# Editing a nanobody against a Flavobacteriaceae carboxymuconolactone decarboxylase family protein

Target sequence: MKLKTIRLIITLFIAANLSVFAQTESEELSPEEYSIARISAATAKGDLETLEDALHEGLDNGLSINKIKEELVHLYAYCGFPRSLMAINTLTEVLEDRKDRGIKDETGEKPTDLKNGDKYEIGKEVLAELSGVENRPKAAYAKTVPIIEVFLKEHLFADIFKRGVLSFKEREIATVAALLTMGDLAPMAKGHMNISMRLGVSQSHYSLCNPD

Starting nanobody (VHH): EVQLVESGGGLVEAGGSLRLSCVASGLTDDLYLMAWFRQVPGQEREFVSHIKVSNGKTYYADSVKGRFTISRDNAKNAMYLQMNELKPDDTAVYYCAARRRLLGFGTDRPINYFWGQGTQVTVSS

The site on this carboxymuconolactone decarboxylase family protein was helical and strongly acidic. One stretch supplied Leu48, Glu49, Glu52 and Asp53, while another ran from Leu85 to Arg101 and included Asn89, Thr92, Glu93, Glu96, Asp97 and Asp100. The nanobody met it with all three CDR loops and part of its framework.

Nothing here was measured: the structures were predicted, and each edit was judged by how the modelled interface scored. Each trial was built on the best design so far, called the baseline. Numbering is sequential along each chain and follows no antibody scheme.

## Trial 1: Y59G, R101F, L102I

Combining Y59G in CDR2 with R101F and L102I in CDR3 scored far below the starting design. Binder Tyr59 had rested against target Arg101, and the binder's own Arg101 had formed a salt bridge with target Glu93. Leu102 had lain against target Asn89, Thr92 and Glu93. The variant could not be placed reliably, and no single edit could be blamed.

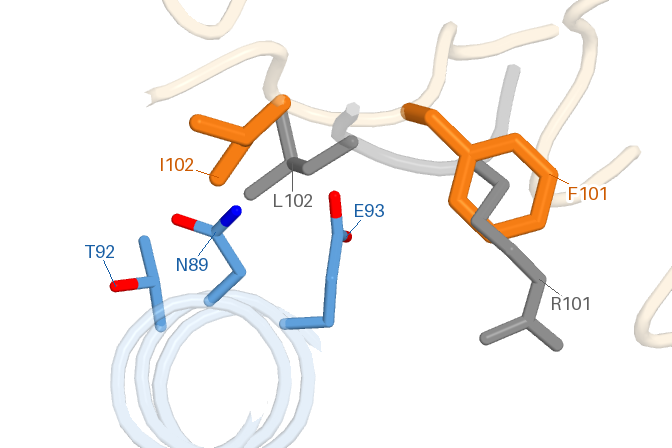
L102I and R101F near target Asn89, Thr92 and Glu93, with old side chains in gray, new ones in orange and target residues in blue. Only one of the repeated predictions is pictured each time, with dashes for its possible hydrogen bonds; the discussion ignores those that don't recur across predictions.

## Trial 2: Y32F, R101F

Y32F with R101F ranked far worse than the start. The first edit removed the CDR1 hydroxyl that could hydrogen-bond to target Glu52, and the second removed the charge paired with target Glu93. No dependable pose emerged, but phenylalanine probably offered these carboxylates little in exchange.

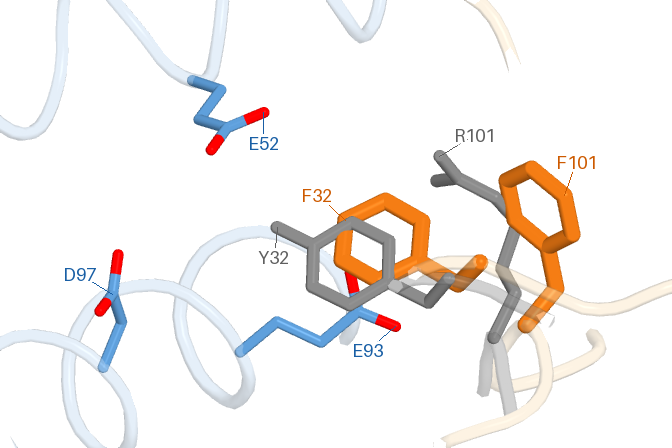
Y32F and R101F beside target Glu52, Glu93 and Asp97.

## Trial 3: L33I, L102R

L33I and L102R together improved predicted binding, and both entered the baseline. In CDR1, Leu33 had made no consistent contact, whereas Ile33 grazed target Asp97. Arg102 kept leucine's packing against target Thr92 and Glu93 and its backbone hydrogen bond to Glu93, but left Asn89. Binder Arg101 gained a salt bridge to target Glu52, while some packing elsewhere was lost. Extra positive charge plausibly suited the site, although neither edit was tested alone.

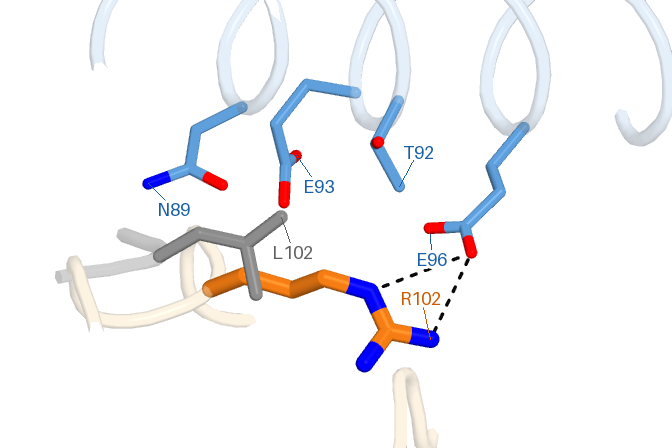
L102R with target Asn89, Thr92, Glu93 and Glu96.

## Trial 4: R101Y, R102D

The pair R101Y and R102D came out far behind the baseline in the prediction. Binder Arg101 had bridged to target Glu52, and both arginines had leaned on target Glu93. Removing their charges and adding an aspartate probably caused repulsion, though the variant's position was too uncertain to show it.

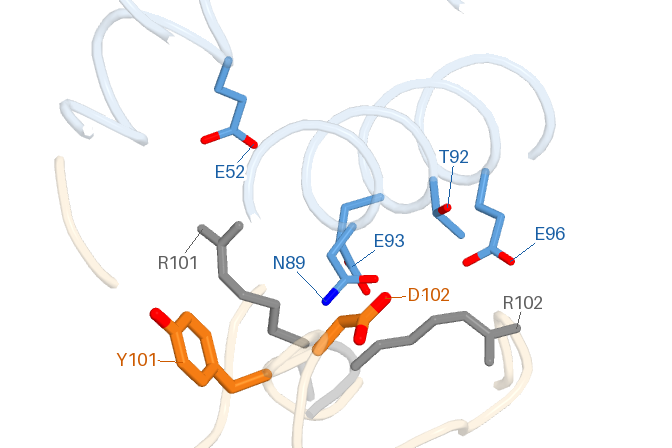
R101Y and R102D laid onto the earlier design's pose, with target Glu52, Asn89, Thr92, Glu93 and Glu96.

## Trial 5: L103R

L103R scored above the baseline and was kept. Leu103 in CDR3 had only brushed target Asn89, and the arginine found no stable partner. Elsewhere, binder Tyr32 regained packing on target Glu93, and Phe105 shifted from target Leu85 to Met86. Direct contacts did not explain the gain; longer-range attraction to the acidic surface is one possibility.

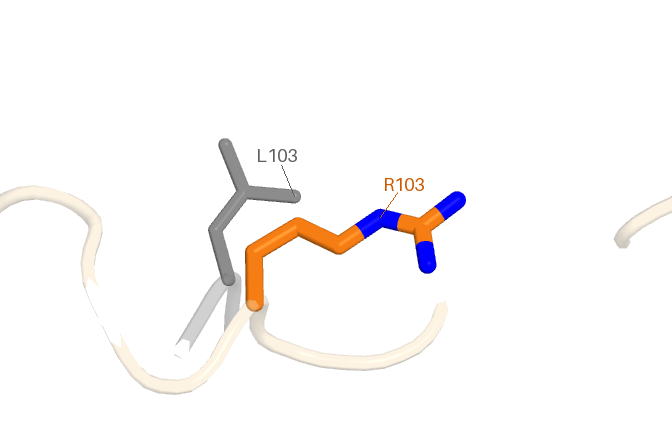
L103R, with no target residue near enough to draw.

## Trial 6: Y32F, R99I, R101P

With Y32F, R99I and R101P, predicted binding was greatly reduced. Binder Tyr32 had hydrogen-bonded to target Glu52, Arg99 had paired with Glu93, and Arg101 had bridged both glutamates. None of the new side chains could supply those interactions, and proline may also have distorted CDR3. The prediction settled on no trustworthy arrangement.

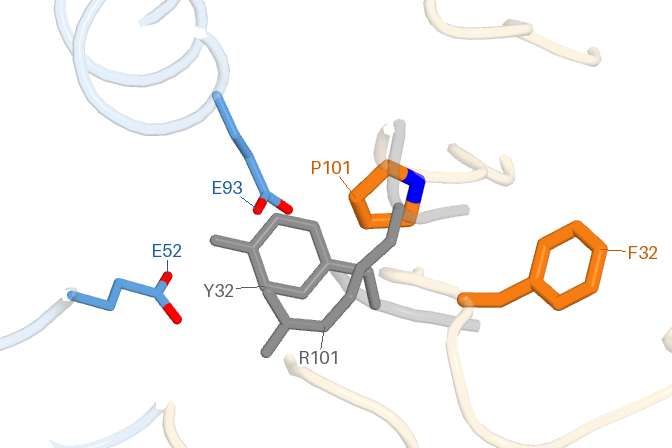
R101P and Y32F near target Glu52 and Glu93.

## Trial 7: I33F

I33F was superior by the score and joined the baseline. Where isoleucine had scarcely reached target Asp97, the larger ring packed against it. Binder Lys52 and Arg101 also gained salt bridges to target Glu49, and Phe105 returned to target Leu85, although His50 left target Arg101. The benefit may have come from filling space, from the neighbouring adjustments, or both.

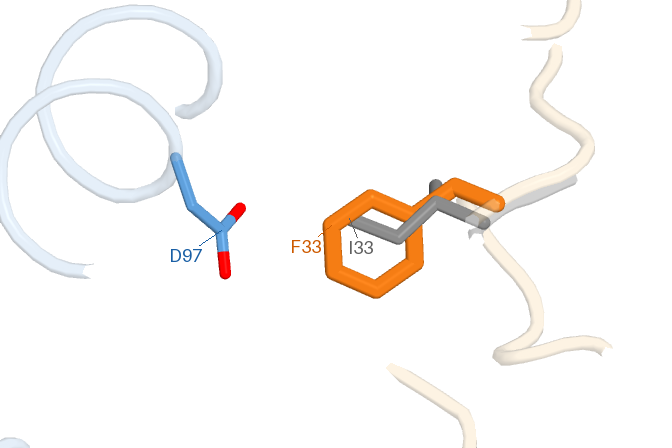
I33F beside target Asp97.

## Trial 8: Y113H

Y113H ranked worse than the baseline. Histidine preserved this CDR3 position's hydrogen bond to target Asp100 but lost tyrosine's packing against it. The bridges from binder Lys52 and Arg101 to target Glu49 also disappeared. A hydrogen bond alone apparently did not replace the larger ring.

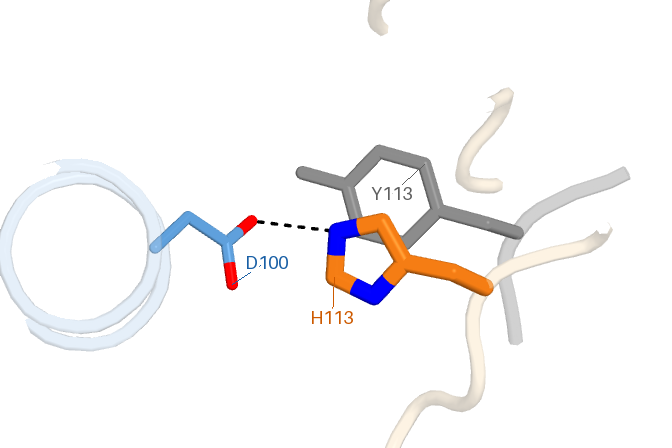
Y113H beside target Asp100.

## Trial 9: R102Q

On its own, R102Q scored far below the baseline. Glutamine kept the backbone hydrogen bond to target Glu93 but gave up arginine's packing on Thr92 and Glu93 and its salt bridge to Glu96. Binder Arg99 also lost its bridge to Glu93. In this setting the arginine seemed important, and new packing of binder Ile111 on Glu96 did not compensate.

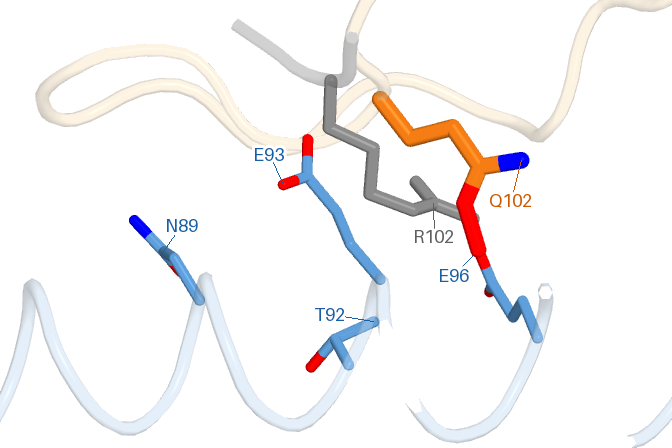
R102Q with target Asn89, Thr92, Glu93 and Glu96.

## Trial 10: D29L

D29L in CDR1 was inferior by the score. Neither side chain touched the target consistently, so the effect was presumably indirect. Binder Lys52 and Ser54 gained hydrogen bonds to target Glu49, and Lys52 replaced Lys57 as the partner of target Asp53. Meanwhile Tyr32 lost its bond to target Glu52, and Phe33 came off target Asp97.

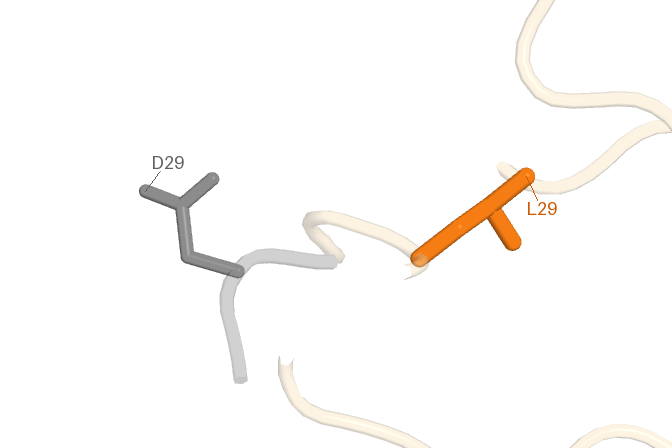
D29L with the old binder laid onto the new pose and no target residue close enough to draw.

## Trial 11: F33K, K52R, R100E

F33K, K52R and R100E together fell far behind in the prediction. Lys33 traded packing for a salt bridge with target Asp97, and Arg52 paired with target Glu52 and Asp53 instead of Glu49 and Glu52. Binder position 100 lost its faint contact with target Glu93, and binder Arg101 stopped packing there. The added negative charge may have outweighed the new bridges, but the edits were not separated.

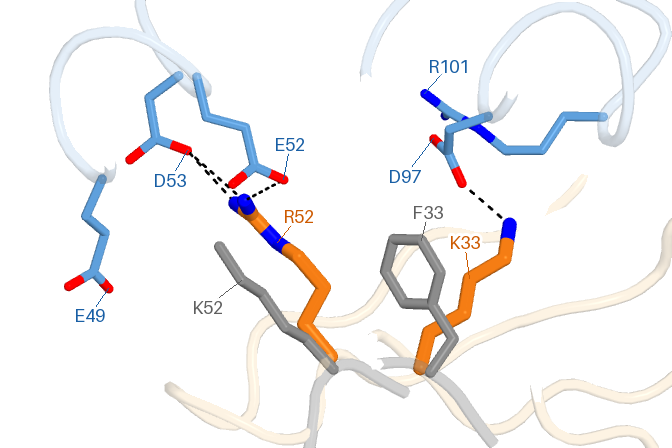
K52R and F33K among target Glu49, Glu52, Asp53, Asp97 and Arg101.

## Trial 12: K52Y

K52Y sharply reduced predicted binding. Lys52 in CDR2 had formed salt bridges with target Glu49 and Glu52, and the tyrosine variant had no reliable placement. A bulky neutral ring was probably a poor substitute for a flexible cation between carboxylates.

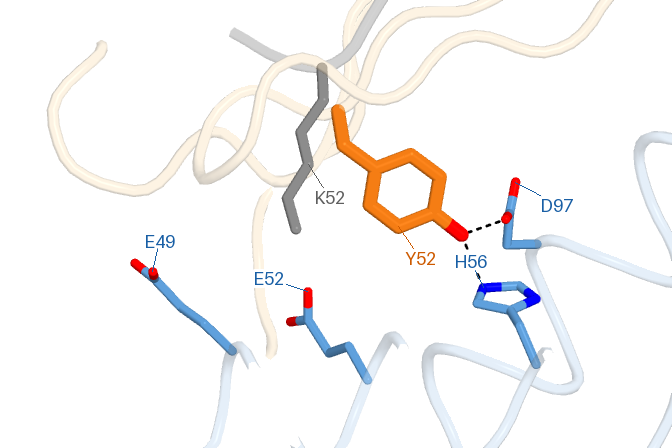
K52Y with target Glu49, Glu52, His56 and Asp97.

## Trial 13: R101K

R101K scored below the baseline. Lysine still lay against target Glu93 but lost arginine's salt bridges to Glu49, Glu52 and Glu93. Binder Lys52 also let go of Glu49, and Arg102 stopped packing on Glu93. Since charge was conserved, arginine's reach and broad, hydrogen-bonding guanidinium group probably made the difference.

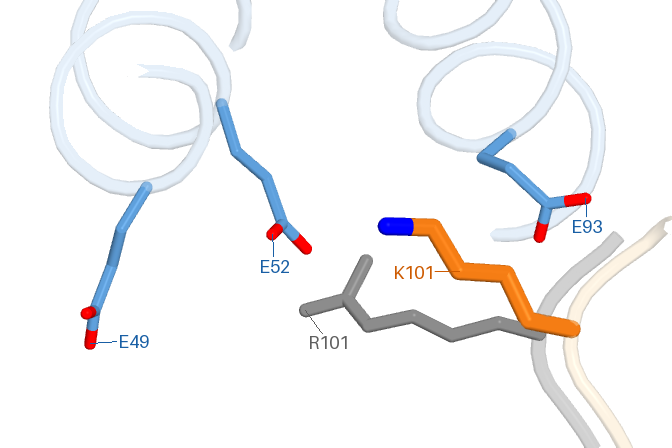
R101K near target Glu49, Glu52 and Glu93.

## Trial 14: D29L, F33I, R102Q

D29L, F33I and R102Q came out ahead in the prediction, and all were carried forward. Leu29 still had no regular partner, and Ile33 packed on target Glu93 where Phe33 had met Asp97. Gln102 lacked arginine's contacts with target Thr92 and Glu96, but kept those with Glu93 and added packing on Asn89. Binder Lys52 exchanged target Glu49 for Glu93 and Asp97, and Phe47 settled against target Asp100.

D29L and R102Q had each lost alone, and isoleucine had earlier trailed phenylalanine at position 33. The edits therefore seemed to depend on one another, perhaps through a small change in how the nanobody sat.

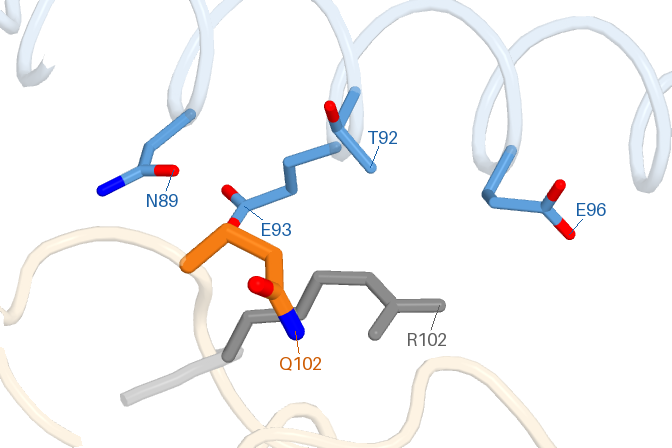
R102Q beside target Asn89, Thr92, Glu93 and Glu96.

## Trial 15: G104T, Y113F

G104T with Y113F ranked far worse than the baseline. Thr104 lost the backbone hydrogen bond that glycine had made to target Asn89. Phe113 still packed on target Asp100 but had no hydroxyl to bond with it. Binder Gln102 also lost its packing on Asn89 and its backbone bond to target Glu93. A branched residue may have reshaped the loop, though either edit could have caused the drop.

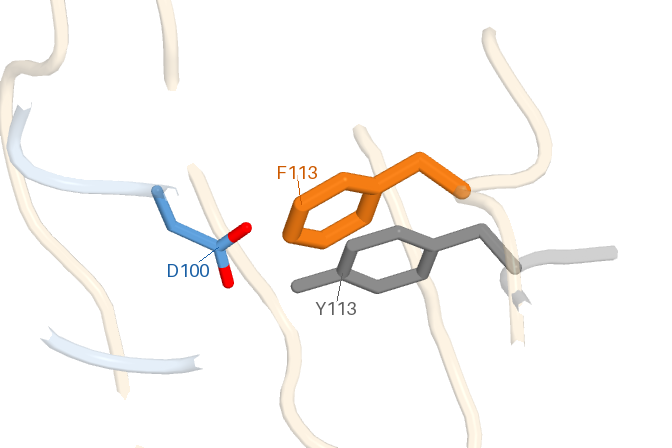
Y113F beside target Asp100.

## The final design and what the predictions favor

The best design came from trial 14 and scored far above the start, with a confidently predicted interface. Its net edits were D29L, L33I, L102Q and L103R.

Final sequence: EVQLVESGGGLVEAGGSLRLSCVASGLTLDLYIMAWFRQVPGQEREFVSHIKVSNGKTYYADSVKGRFTISRDNAKNAMYLQMNELKPDDTAVYYCAARRRQRGFGTDRPINYFWGQGTQVTVSS

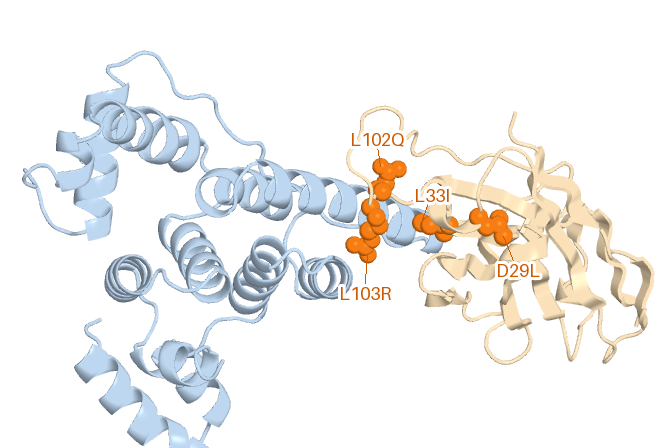
The whole final complex, with the target in pale blue, the binder in pale orange and side chains that differ from the start as orange spheres.

The predictions favor long, positive side chains placed against the target's carboxylates. In the final model, binder Lys52 bridged target Glu52, Glu93 and Asp97, while binder Arg101 bridged Glu52 and Glu93. Single edits supported both residues, as well as Arg103, which in this model reached target Leu48, Glu49 and Glu52. Binder Lys57 and Arg99 extended the network, though neither was tested alone.

Around that charged core, the predictions favor tyrosine at binder position 113, which both packed on and hydrogen-bonded to target Asp100. Glycine at 104, bonded through its backbone to target Asn89, has weaker support. Positions 29, 33 and 102 are best chosen together: Phe33 and Arg102 did well with Asp29, but Ile33 and Gln102 did better with Leu29.

The predictions argue against aromatic replacements for binder Lys52 or Arg101, and even against lysine at 101. They also disfavor adding acidic residues to CDR3 or stripping hydroxyls from the interface tyrosines at 32 and 113, although those changes, like the aromatics at 101, appeared only alongside other edits.